# Editing an antibody Fv against a MerR family regulator

The target is a MerR family transcriptional regulator from Porphyromonadaceae, possibly just one domain of the protein.

Target sequence: MARRLFHRIKEVAHQLGEPVSTIRYWESVFPQISPQTTPKGVRQYTEKDIETFRAIRYLLREKGMTIEGAISQLNIKKTSLELRSDTLCQLRQIRHQLQALREALD

Starting Fv: VH: EVQLVQSGAEVKKPGESLKISCKGSGYTFTKHDIGWVRQMPGKGLEWMGIINPRRSVKRYSPSFQGQVTISADKSISTAYLQWSSLKASDTAMYYCARLGSGGNSDAFDIWGQGTMVTVSS VL: DIQMTQSPSTLSASVGDRVTITCRASQSISSYLAWYQQRPGKAPKLLIYKASNLESGVPSRFSGSGSGTEFTLTISSLQPDDFATYYCQHQNHADGIYTFGQGTKVEIK

Folding the sequences together gives this model.
């Protein structure tokens, strides 16, 4: 099934089973949500935005976290993934440098 | 000691403006939302609204939307409740309350002492 | 909008009595309910959060139970200090809305 690149707030609310007012509230308090706007000022939500809203919904409604607790949880997960990616990239660069040095000494 | 200290009692006439304050101390002010609660004489508690001081994001009860303004100045750890034009029906006790984090999360765990507002001609 | 309704509005009881106060939500609220005590002339005080968790420093004679639409606050053996009005509140943290019940006044005979 083809998926849209951008979604409107009513569609996001429908997919999540949440009121539009709740989606707007979460957008206002969660820094992890930063949707693009059209030149006319209409918010556009990506699939990544919807996935973030699904995580927020789970943390707030199923896990019972406070807003601040959920914000912290999302930041911890993002930071951990970014640090692992950066670390792997640095290790690959170091390996290449050591391999190049070894070859130059031959 | 964690506490919320509210500004003193007010006696006003209809049509006057008013801004009352709620100062938090003994904790990191920006880590906790501040709610406002009205209690009319002899009546129950009514939730008016809440503010996230870090982001200045607010929510109002439908009954109070457009009737009051909630704000905060995080540099002095203070939340505010404000009327542009008071009515006699605004006569009430007004409490601020802190939204807890951690074990008592999403409940009002610390309350101010209240500010009595009397509006009469 | 979810309405919170308490019963009874007023009750009279003697020291030592078991007291039960009921709070009903118009729709399921899972376990997101708090109970507060307000003594005459005083600010409210948190007793119970998330339906059944006792706030630190609250005497163990207070307990909360329930989920969905029906909740109870129980005082196992009423004490003189328990003369107060009790409020339930929907802890709707996800929507940023915190609706109170109308209150239950407990009078000591």
């Amino acid at each position: 099934m083809a998926r849209r690149l951008f979604h409107r707030i009513k569609e996001v609310a429908h997919q999540l089973g949440e009121p539009v007012s709740t989606i707007r509230y979460w957008e206002s308090v969660f820094p992890q949500i930063s949707p693009q706007t059209t030149p006319k000022g209409v918010r556009q939500y990506t699939e990544k935005d919807i996935e973030t809203f699904r995580a927020i919904r789970y943390l707030l409604r199923e896990k019972g976290m406070t807003i601040e607790g959920a914000i912290s949880q999302l930041n911890i997960k993002k930071t951990s993934l970014e640090l692992r990616s950066d670390t792997l990239c640095q290790l690959r660069q170091i390996r290449h440098q050591l391999q190049a040095l070894r070859e130059a000494l031959d | 000691e964690v506490q919320l200290v509210q500004s003193g009692a007010e006696v006003k006439k209809p049509g006057e403006s008013l801004k009352i304050s709620c100062k938090g101390s003994g904790y990191t002010f920006t880590k906790h939302d501040i709610g406002w609660v009205r209690q009319m004489p002899g009546k129950g508690l009514e939730w008016m609204g809440i503010i996230n001081p870090r982001r200045s994001v607010k929510r109002y009860s439908p009954s109070f939307q457009g009737q009051v303004t909630i704000s905060a100045d995080k540099s002095i750890s203070t939340a505010y409740l404000q009327w542009s034009s008071l009515k006699a029906s605004d006569t009430a006790m007004y409490y601020c309350a802190r939204l807890g984090s951690g074990g008592n999360s999403d409940a009002f765990d610390i309350w101010g002492q209240g500010t009595m507002v009397t509006v009469s001609s | 909008d979810i309405q919170m309704t308490q019963s009874p509005s007023t009750l009279s009881a003697s020291v030592g009595d078991r007291v039960t106060i009921t709070c009903r939500a118009s729709q399921s609220i899972s376990s997101y309910l708090a109970w507060y005590q307000q003594r005459p002339g005083k600010a409210p005080k948190l007793l119970i959060y998330k339906a059944s968790n006792l706030e630190s420093g609250v005497p163990s004679r207070f307990s909360g139970s329930g989920s969905g639409t029906e909740f109870t606050l129980t005082i196992s053996s009423l004490q003189p200090d328990d003369f107060a009005t009790y409020y339930c509140q929907h802890q709707n943290h996800a929507d940023g809305i915190y609706t109170f019940g109308q209150g239950t006044k407990v009078e000591i005979k």

The site spans two stretches of the target. One runs from Glu18 to Pro31 and includes helical Thr22, Tyr25, Trp26 and Val29. The other runs from Leu60 to Gln73, with a loop of Gly64, Met65 and Thr66 between helical segments.

All structures and outcomes here come from computational prediction, and real binding may differ. Binder residues are marked VH or VL and numbered sequentially along each chain, not by an antibody scheme. Unmarked residues belong to the target. Each variant is built on, and compared with, the current lead, the best design so far.

## VH G103F/VL H93N

Q: What happens with VH G103F/VL H93N, one edit in each third CDR?

A: The modelled interface improves. VH Phe103 rests against Met65, where glycine had no steady contact. VL His93 hydrogen-bonded to the Leu60 and Met65 backbone; VL Asn93 bonds to the Gly64 backbone instead and lies against Met65 and Thr66. Closer coverage of this loop may explain the gain, though neither edit can be credited alone. Both carry forward.

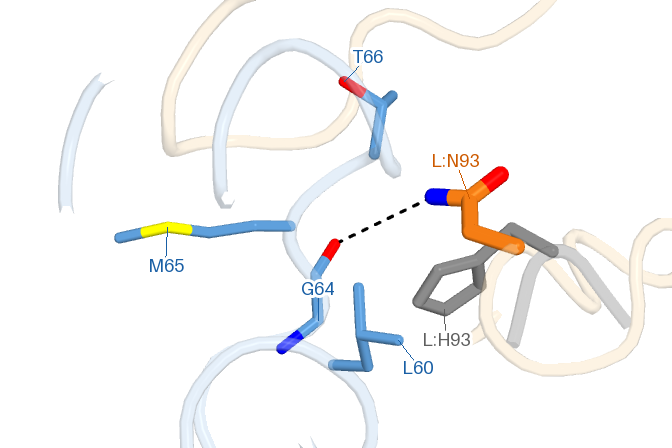
VL H93N beside Leu60, Gly64, Met65 and Thr66, with the old side chain gray, the new one orange and target residues blue. Here and below, any dashes link polar atoms that lie close in one sampled model; some don't hold up in repeat predictions, and the text doesn't count them.

## VL N93Q

Q: How does VL N93Q, which lengthens the amide side chain, fare?

A: Predicted affinity falls sharply. VL Asn93 fits against the Gly64–Thr66 loop, but with glutamine the model cannot place the Fv reliably. The chemistry is the same, so reach probably matters here. The current lead keeps asparagine.

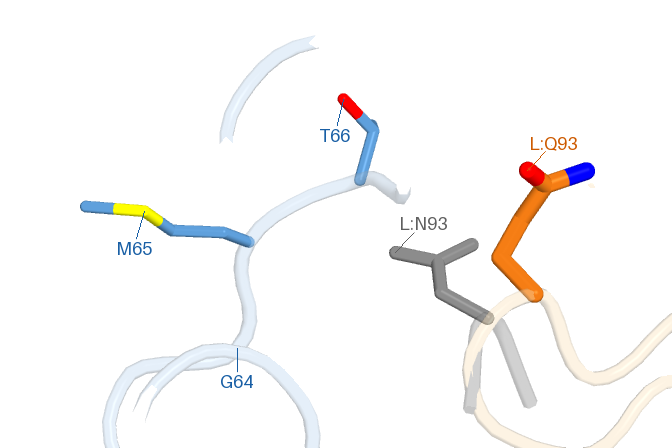
VL N93Q with Gly64, Met65 and Thr66.

## VH G102S

Q: What does VH G102S do in CDR-H3?

A: It is predicted to be strongly beneficial. VH Gly102 only grazed Thr66, whereas serine nestles against Met65 and Gly69, although VH Phe103 loses its Met65 contact. A small side chain may fill a gap while making the CDR less flexible. This variant becomes the current lead.

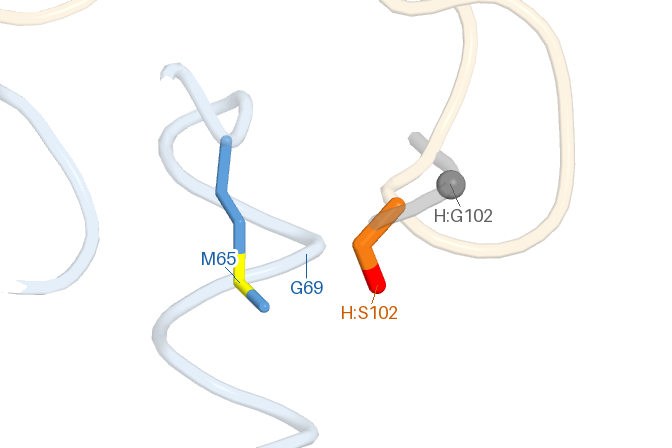
VH G102S with Met65 and Gly69.

## VH R59F

Q: What follows from VH R59F in CDR-H2?

A: The Fv is far less likely to bind, by the model. VH Arg59 lies against Tyr25, and with phenylalanine no dependable arrangement emerges. Two aromatic rings might seem a natural pair, but arginine's length, flexibility or charge apparently matters more. The edit is dropped.

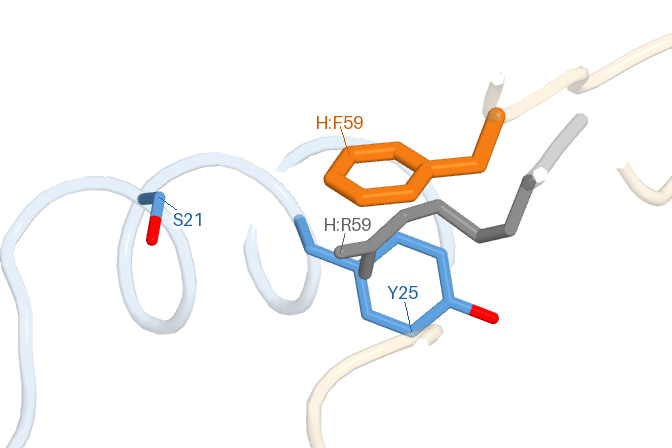
VH R59F with Ser21 and Tyr25.

## VL Y32R/Y98F

Q: How does the pair VL Y32R/Y98F perform?

A: It is predicted to destabilize the complex greatly. VL Tyr32 covers Gly64 and hydrogen-bonds to the backbone of Arg61, Glu62 and Gly64; arginine bonds to the Leu60 and Arg61 backbone instead. VL position 98 has no steady contact either way. The Fv shifts, parting VH Leu99 from Thr66, VH Ser102 from Met65 and VL Lys50 from Lys63. Neither edit is kept.

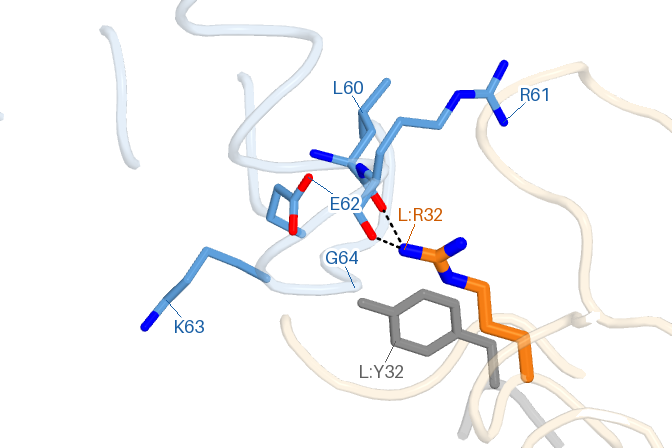
VL Y32R with the target stretch from Leu60 to Gly64.

## VL Y32R

Q: And what about VL Y32R on its own?

A: The modelled interface again deteriorates severely, so this edit suffices for a large loss. Of the tyrosine's backbone bonds, arginine retains only the one to Arg61. VL Asn93 gains a bond to the Met65 backbone, but the VH Ser102–Met65 and VL Lys50–Lys63 contacts disappear. A flat ring probably suits the exposed backbone at Gly64 better than a flexible cation does. Tyrosine stays.

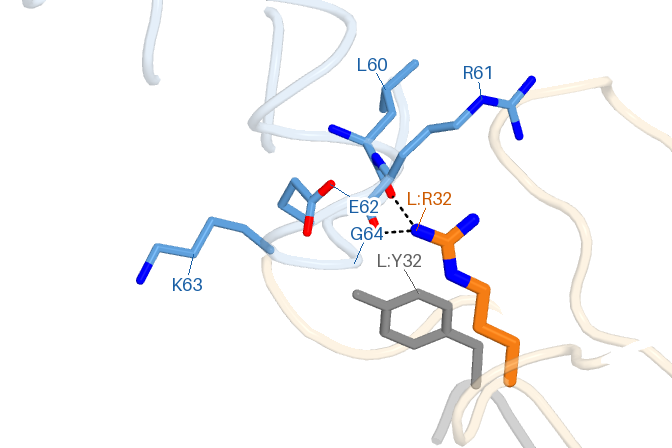
The single edit VL Y32R with Leu60, Arg61, Glu62, Lys63 and Gly64.

## VL A94D

Q: What is the effect of VL A94D in CDR-L3?

A: Predicted affinity falls steeply. VL Ala94 tucks against Leu60 and Arg61 while its backbone hydrogen-bonds to Trp26. The aspartate variant has no trustworthy placement, plausibly because a larger, charged group fits poorly in this partly hydrophobic spot. Alanine is retained.

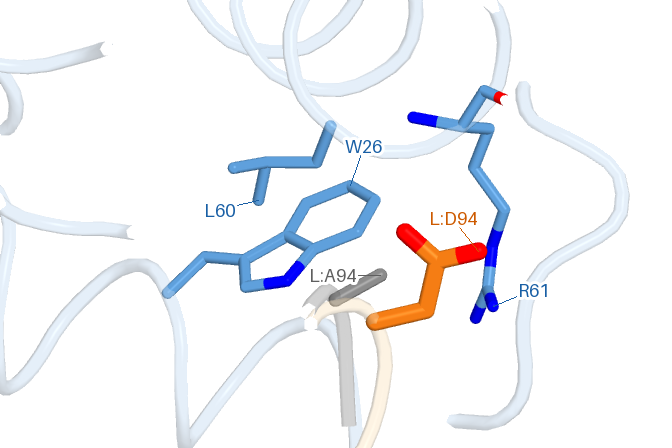
VL A94D, overlaid on the earlier design's pose, with Trp26, Leu60 and Arg61.

## VL K50D

Q: How does the charge reversal VL K50D turn out?

A: It is predicted to be highly deleterious. VL Lys50 hydrogen-bonds to the Lys63 backbone, and with aspartate the model is unsure where the Fv sits. A short carboxylate cannot donate that bond, which may contribute. The current lead is unchanged.

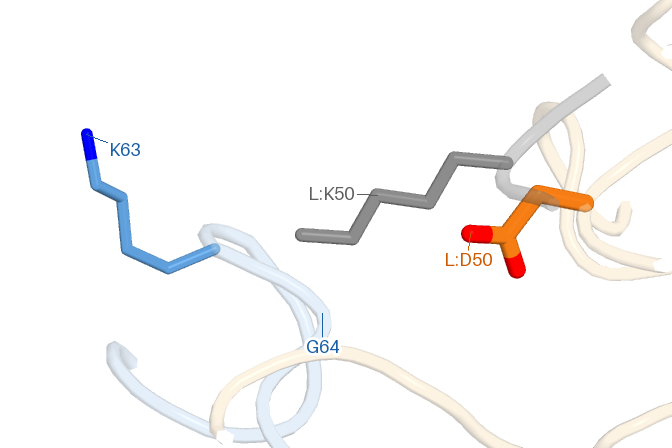
VL K50D with Lys63 and Gly64.

## VH N52H/N104F

Q: What comes of adding two rings through VH N52H/N104F?

A: The variant is less likely to bind, by the model. VH Asn52 hydrogen-bonds to Glu68; histidine bonds to Tyr25 instead and also touches Val29 and Ile67. VH Phe104 merely brushes Gly64, and VH Ser102 loses Met65. The new contacts seem not to repay those lost, though the edits' effects cannot be separated. Both are discarded.

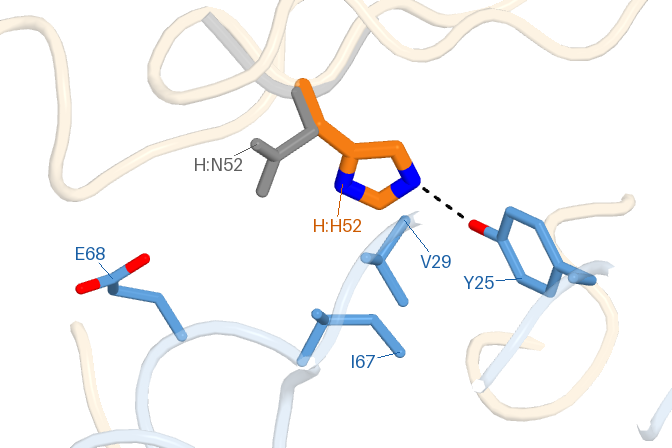
VH N52H with Tyr25, Val29, Ile67 and Glu68.

## VH K58A

Q: What does trimming a side chain with VH K58A do?

A: Predicted affinity rises. Neither lysine nor alanine at this CDR-H2 position touches the target steadily, yet VL Asn93 gains a hydrogen bond to the Met65 backbone. The effect is presumably indirect, and the contacts do not show how it arises. The edit joins the current lead.

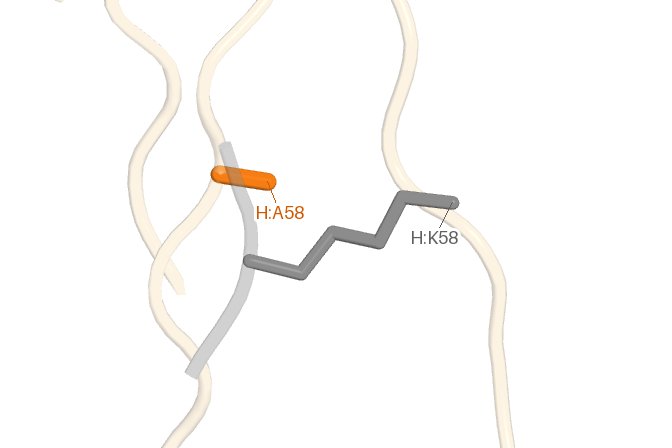
VH K58A, with no target residue near enough to be drawn.

## VL G96Q

Q: How does the Fv respond to VL G96Q?

A: The modelled interface deteriorates. VL Gly96 hardly reaches Tyr25, while glutamine hydrogen-bonds to it and touches Ile67. The VH Gly100 backbone also gains a bond to Thr66, but VL Asn93 loses its bond to Met65. The added bulk may disturb CDR-L3 more than the new contacts help. Glycine remains.

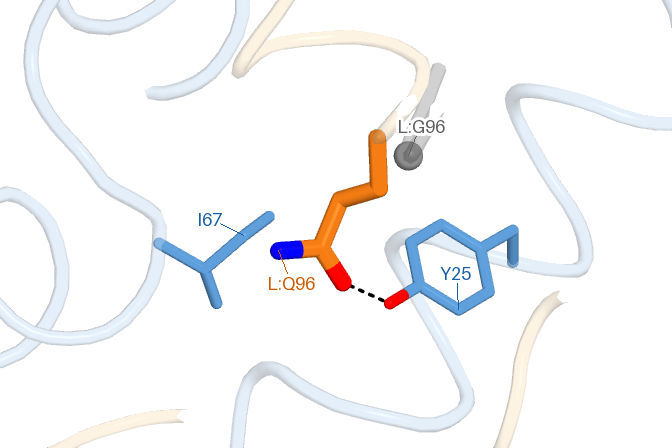
VL G96Q with Tyr25 and Ile67.

## VH N52S

Q: What results from the smaller polar residue in VH N52S?

A: The edit is predicted to destabilize the complex. VH Asn52 leans on Val29 and hydrogen-bonds to Glu68, and serine scarcely reaches either. Since the histidine variant also lacked the Glu68 bond, asparagine seems to have a suitable length and shape for it. The edit is not kept.

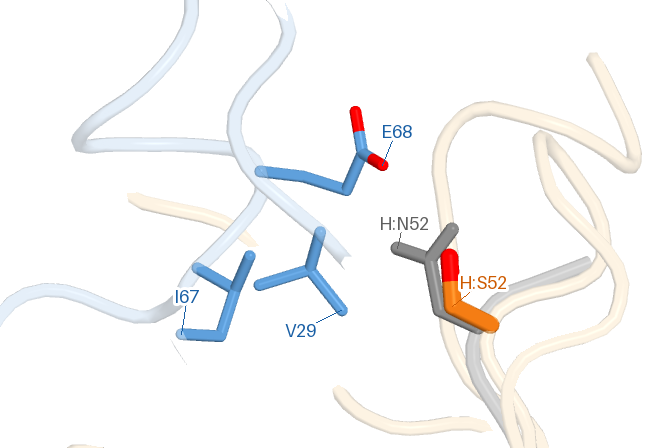
VH N52S with Val29, Ile67 and Glu68.

## VL D95W

Q: How does VL D95W, an acid exchanged for a large aromatic, fare?

A: Binding becomes much less likely, by the model. VL Asp95 sits near the like-charged Glu18, but it also hydrogen-bonds to Thr22 and forms a salt bridge with Arg61. Tryptophan leaves the docking uncertain, suggesting that these polar links outweigh any repulsion, or that the ring is too big. Aspartate stays.

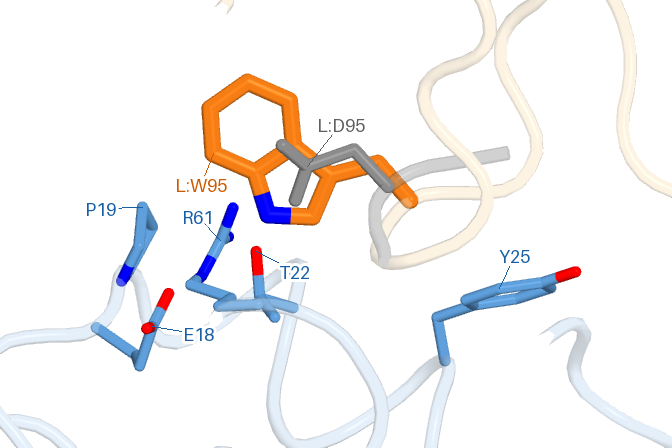
VL D95W with Glu18, Pro19, Thr22, Tyr25 and Arg61.

## VH R54W/VL K50Y

Q: What happens when VH R54W/VL K50Y replaces two basic residues with aromatics?

A: Predicted affinity falls a long way. The salt bridge from VH Arg54 to Glu68 is gone, as is the now faint contact of VL Lys50 with Lys63 and Gly64. Neither ring finds a steady partner. The VH Asn52–Val29, VH Ser102–Met65 and VL Asn93–Gly64 contacts also vanish. Either edit could be responsible, and both are dropped.

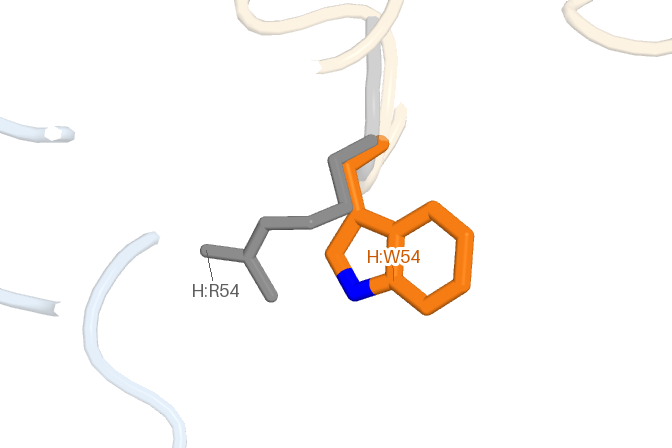
VH R54W, with the old binder overlaid on the new pose and no target residue near enough to be drawn.

## VH D106E

Q: What does VH D106E change in CDR-H3?

A: It is predicted to be roughly neutral. VH Asp106 skims Gly64 and Thr66, and the longer glutamate settles against Thr66 with no clear benefit. This position appears to tolerate either acid. The current lead stands.

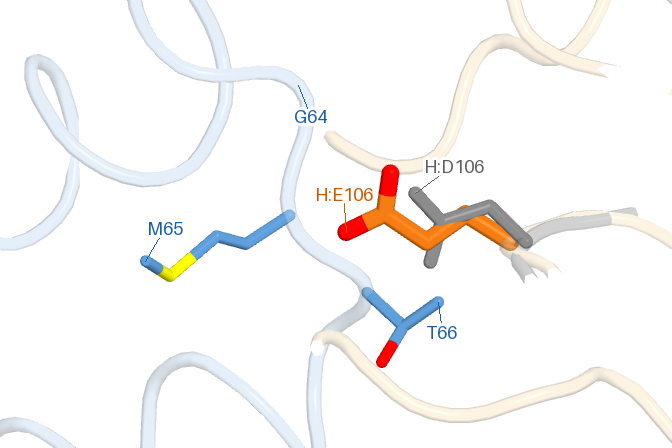
VH D106E with Gly64, Met65 and Thr66, the old binder overlaid on the new pose.

## VH D33E

Q: How does the same exchange, VH D33E, play out in CDR-H1?

A: The modelled interface deteriorates. VH Asp33 lies near the like-charged Glu68, whereas glutamate touches Ile67, and VH Val57 loses contact with Tyr25. The longer acid may nudge its neighbours out of place. Aspartate is retained.

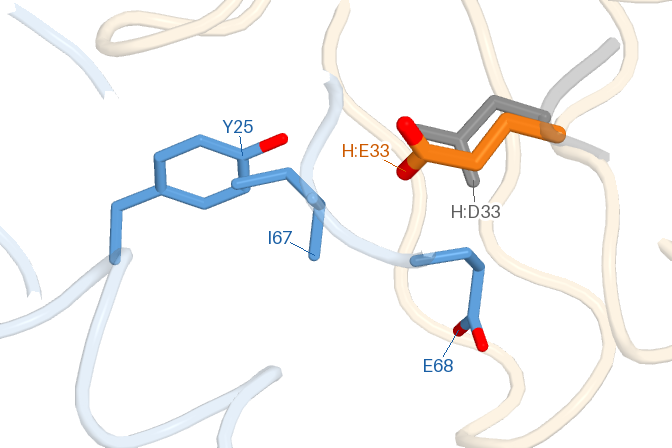
VH D33E with Tyr25, Ile67 and Glu68.

## VH R54D/N104G

Q: What is the outcome of VH R54D/N104G?

A: The pair is predicted to be deleterious. VH Asp54 cannot replace the arginine's salt bridge to Glu68, and VH position 104 has no steady contact before or after. VH Arg55 gains Pro31, but VH Asn52 loses Val29 and VL Tyr32 loses its bond to Glu62. The missing salt bridge is a plausible cause, though VH position 54 is never edited alone. Neither edit carries forward.

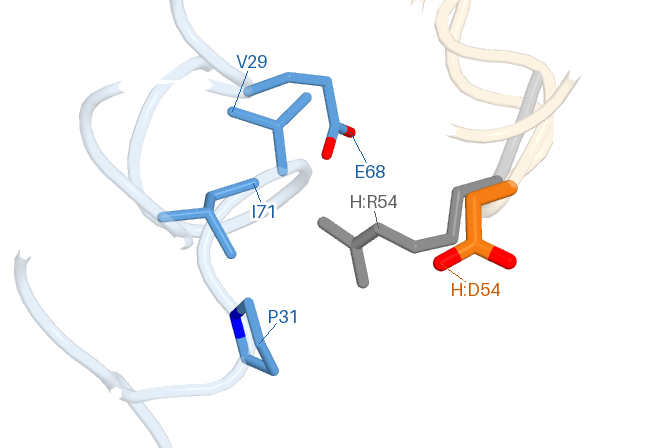
VH R54D with Val29, Pro31, Glu68 and Ile71.

## VL Y32S/N93D

Q: What does VL Y32S/N93D do?

A: Predicted affinity falls drastically. VL Tyr32 and VL Asn93 together hold the backbone at Arg61, Glu62, Gly64 and Met65, and the variant yields no credible docking. Serine lacks the ring's reach and aspartate lacks the amide's hydrogen-bond donor, so either could be at fault. Both are discarded.

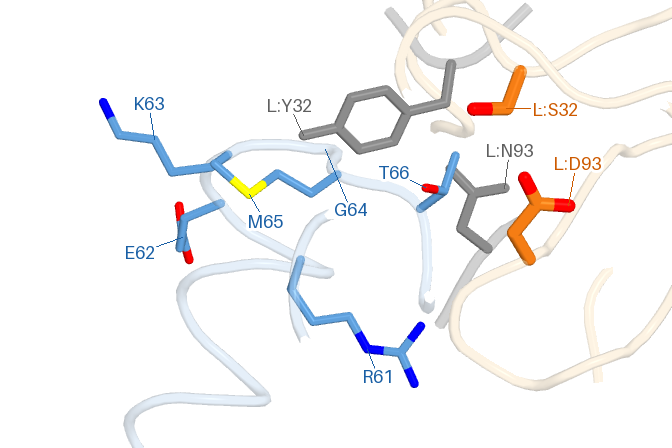
VL Y32S/N93D with the target stretch from Arg61 to Thr66.

## The final design

The best design combines VH K58A/G102S/G103F with VL H93N. Its interface is confidently modelled and, by the model, it is far more likely to bind than the starting Fv.

Final Fv: VH: EVQLVQSGAEVKKPGESLKISCKGSGYTFTKHDIGWVRQMPGKGLEWMGIINPRRSVARYSPSFQGQVTISADKSISTAYLQWSSLKASDTAMYYCARLGSSFNSDAFDIWGQGTMVTVSS VL: DIQMTQSPSTLSASVGDRVTITCRASQSISSYLAWYQQRPGKAPKLLIYKASNLESGVPSRFSGSGSGTEFTLTISSLQPDDFATYYCQHQNNADGIYTFGQGTKVEIK

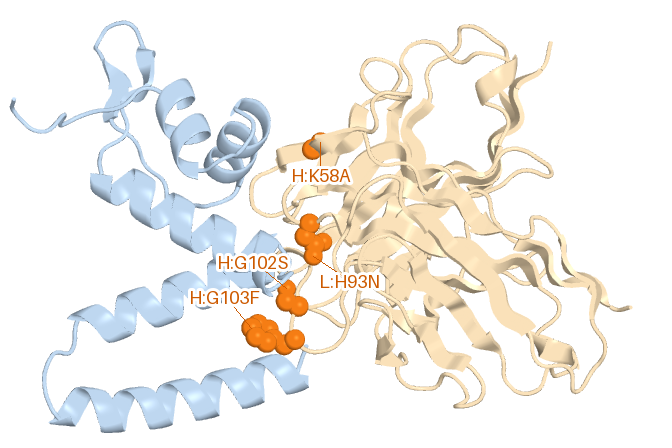
The whole final complex, with the target pale blue, the binder pale orange and side chains that differ from the start as orange spheres.

## What this target wants from a binder

The predictions favor a close fit to the target backbone from Arg61 to Thr66. That calls for tyrosine at VL 32, a short neutral amide at VL 93 and serine at VH 102, which in the final design touches Met65 and bonds to the Thr66 backbone. Beside Trp26, Leu60 and Arg61, they favor a small nonpolar residue at VL 94 and an acid at VL 95.

On the other side, the model prefers VH Asn52 and VH Arg54 as partners for Glu68, with VH Val57 and VH Arg59 against Tyr25. Alanine is favored over lysine at VH 58, despite making no steady contact.

The predictions discourage acids at VL 50 and VL 94, arginine at VL 32, aromatic replacements at VH 59 and VL 95, and longer side chains at VH 33, VL 93 and VL 96. An added contact is not enough by itself, since several variants gain one and still fall in predicted affinity.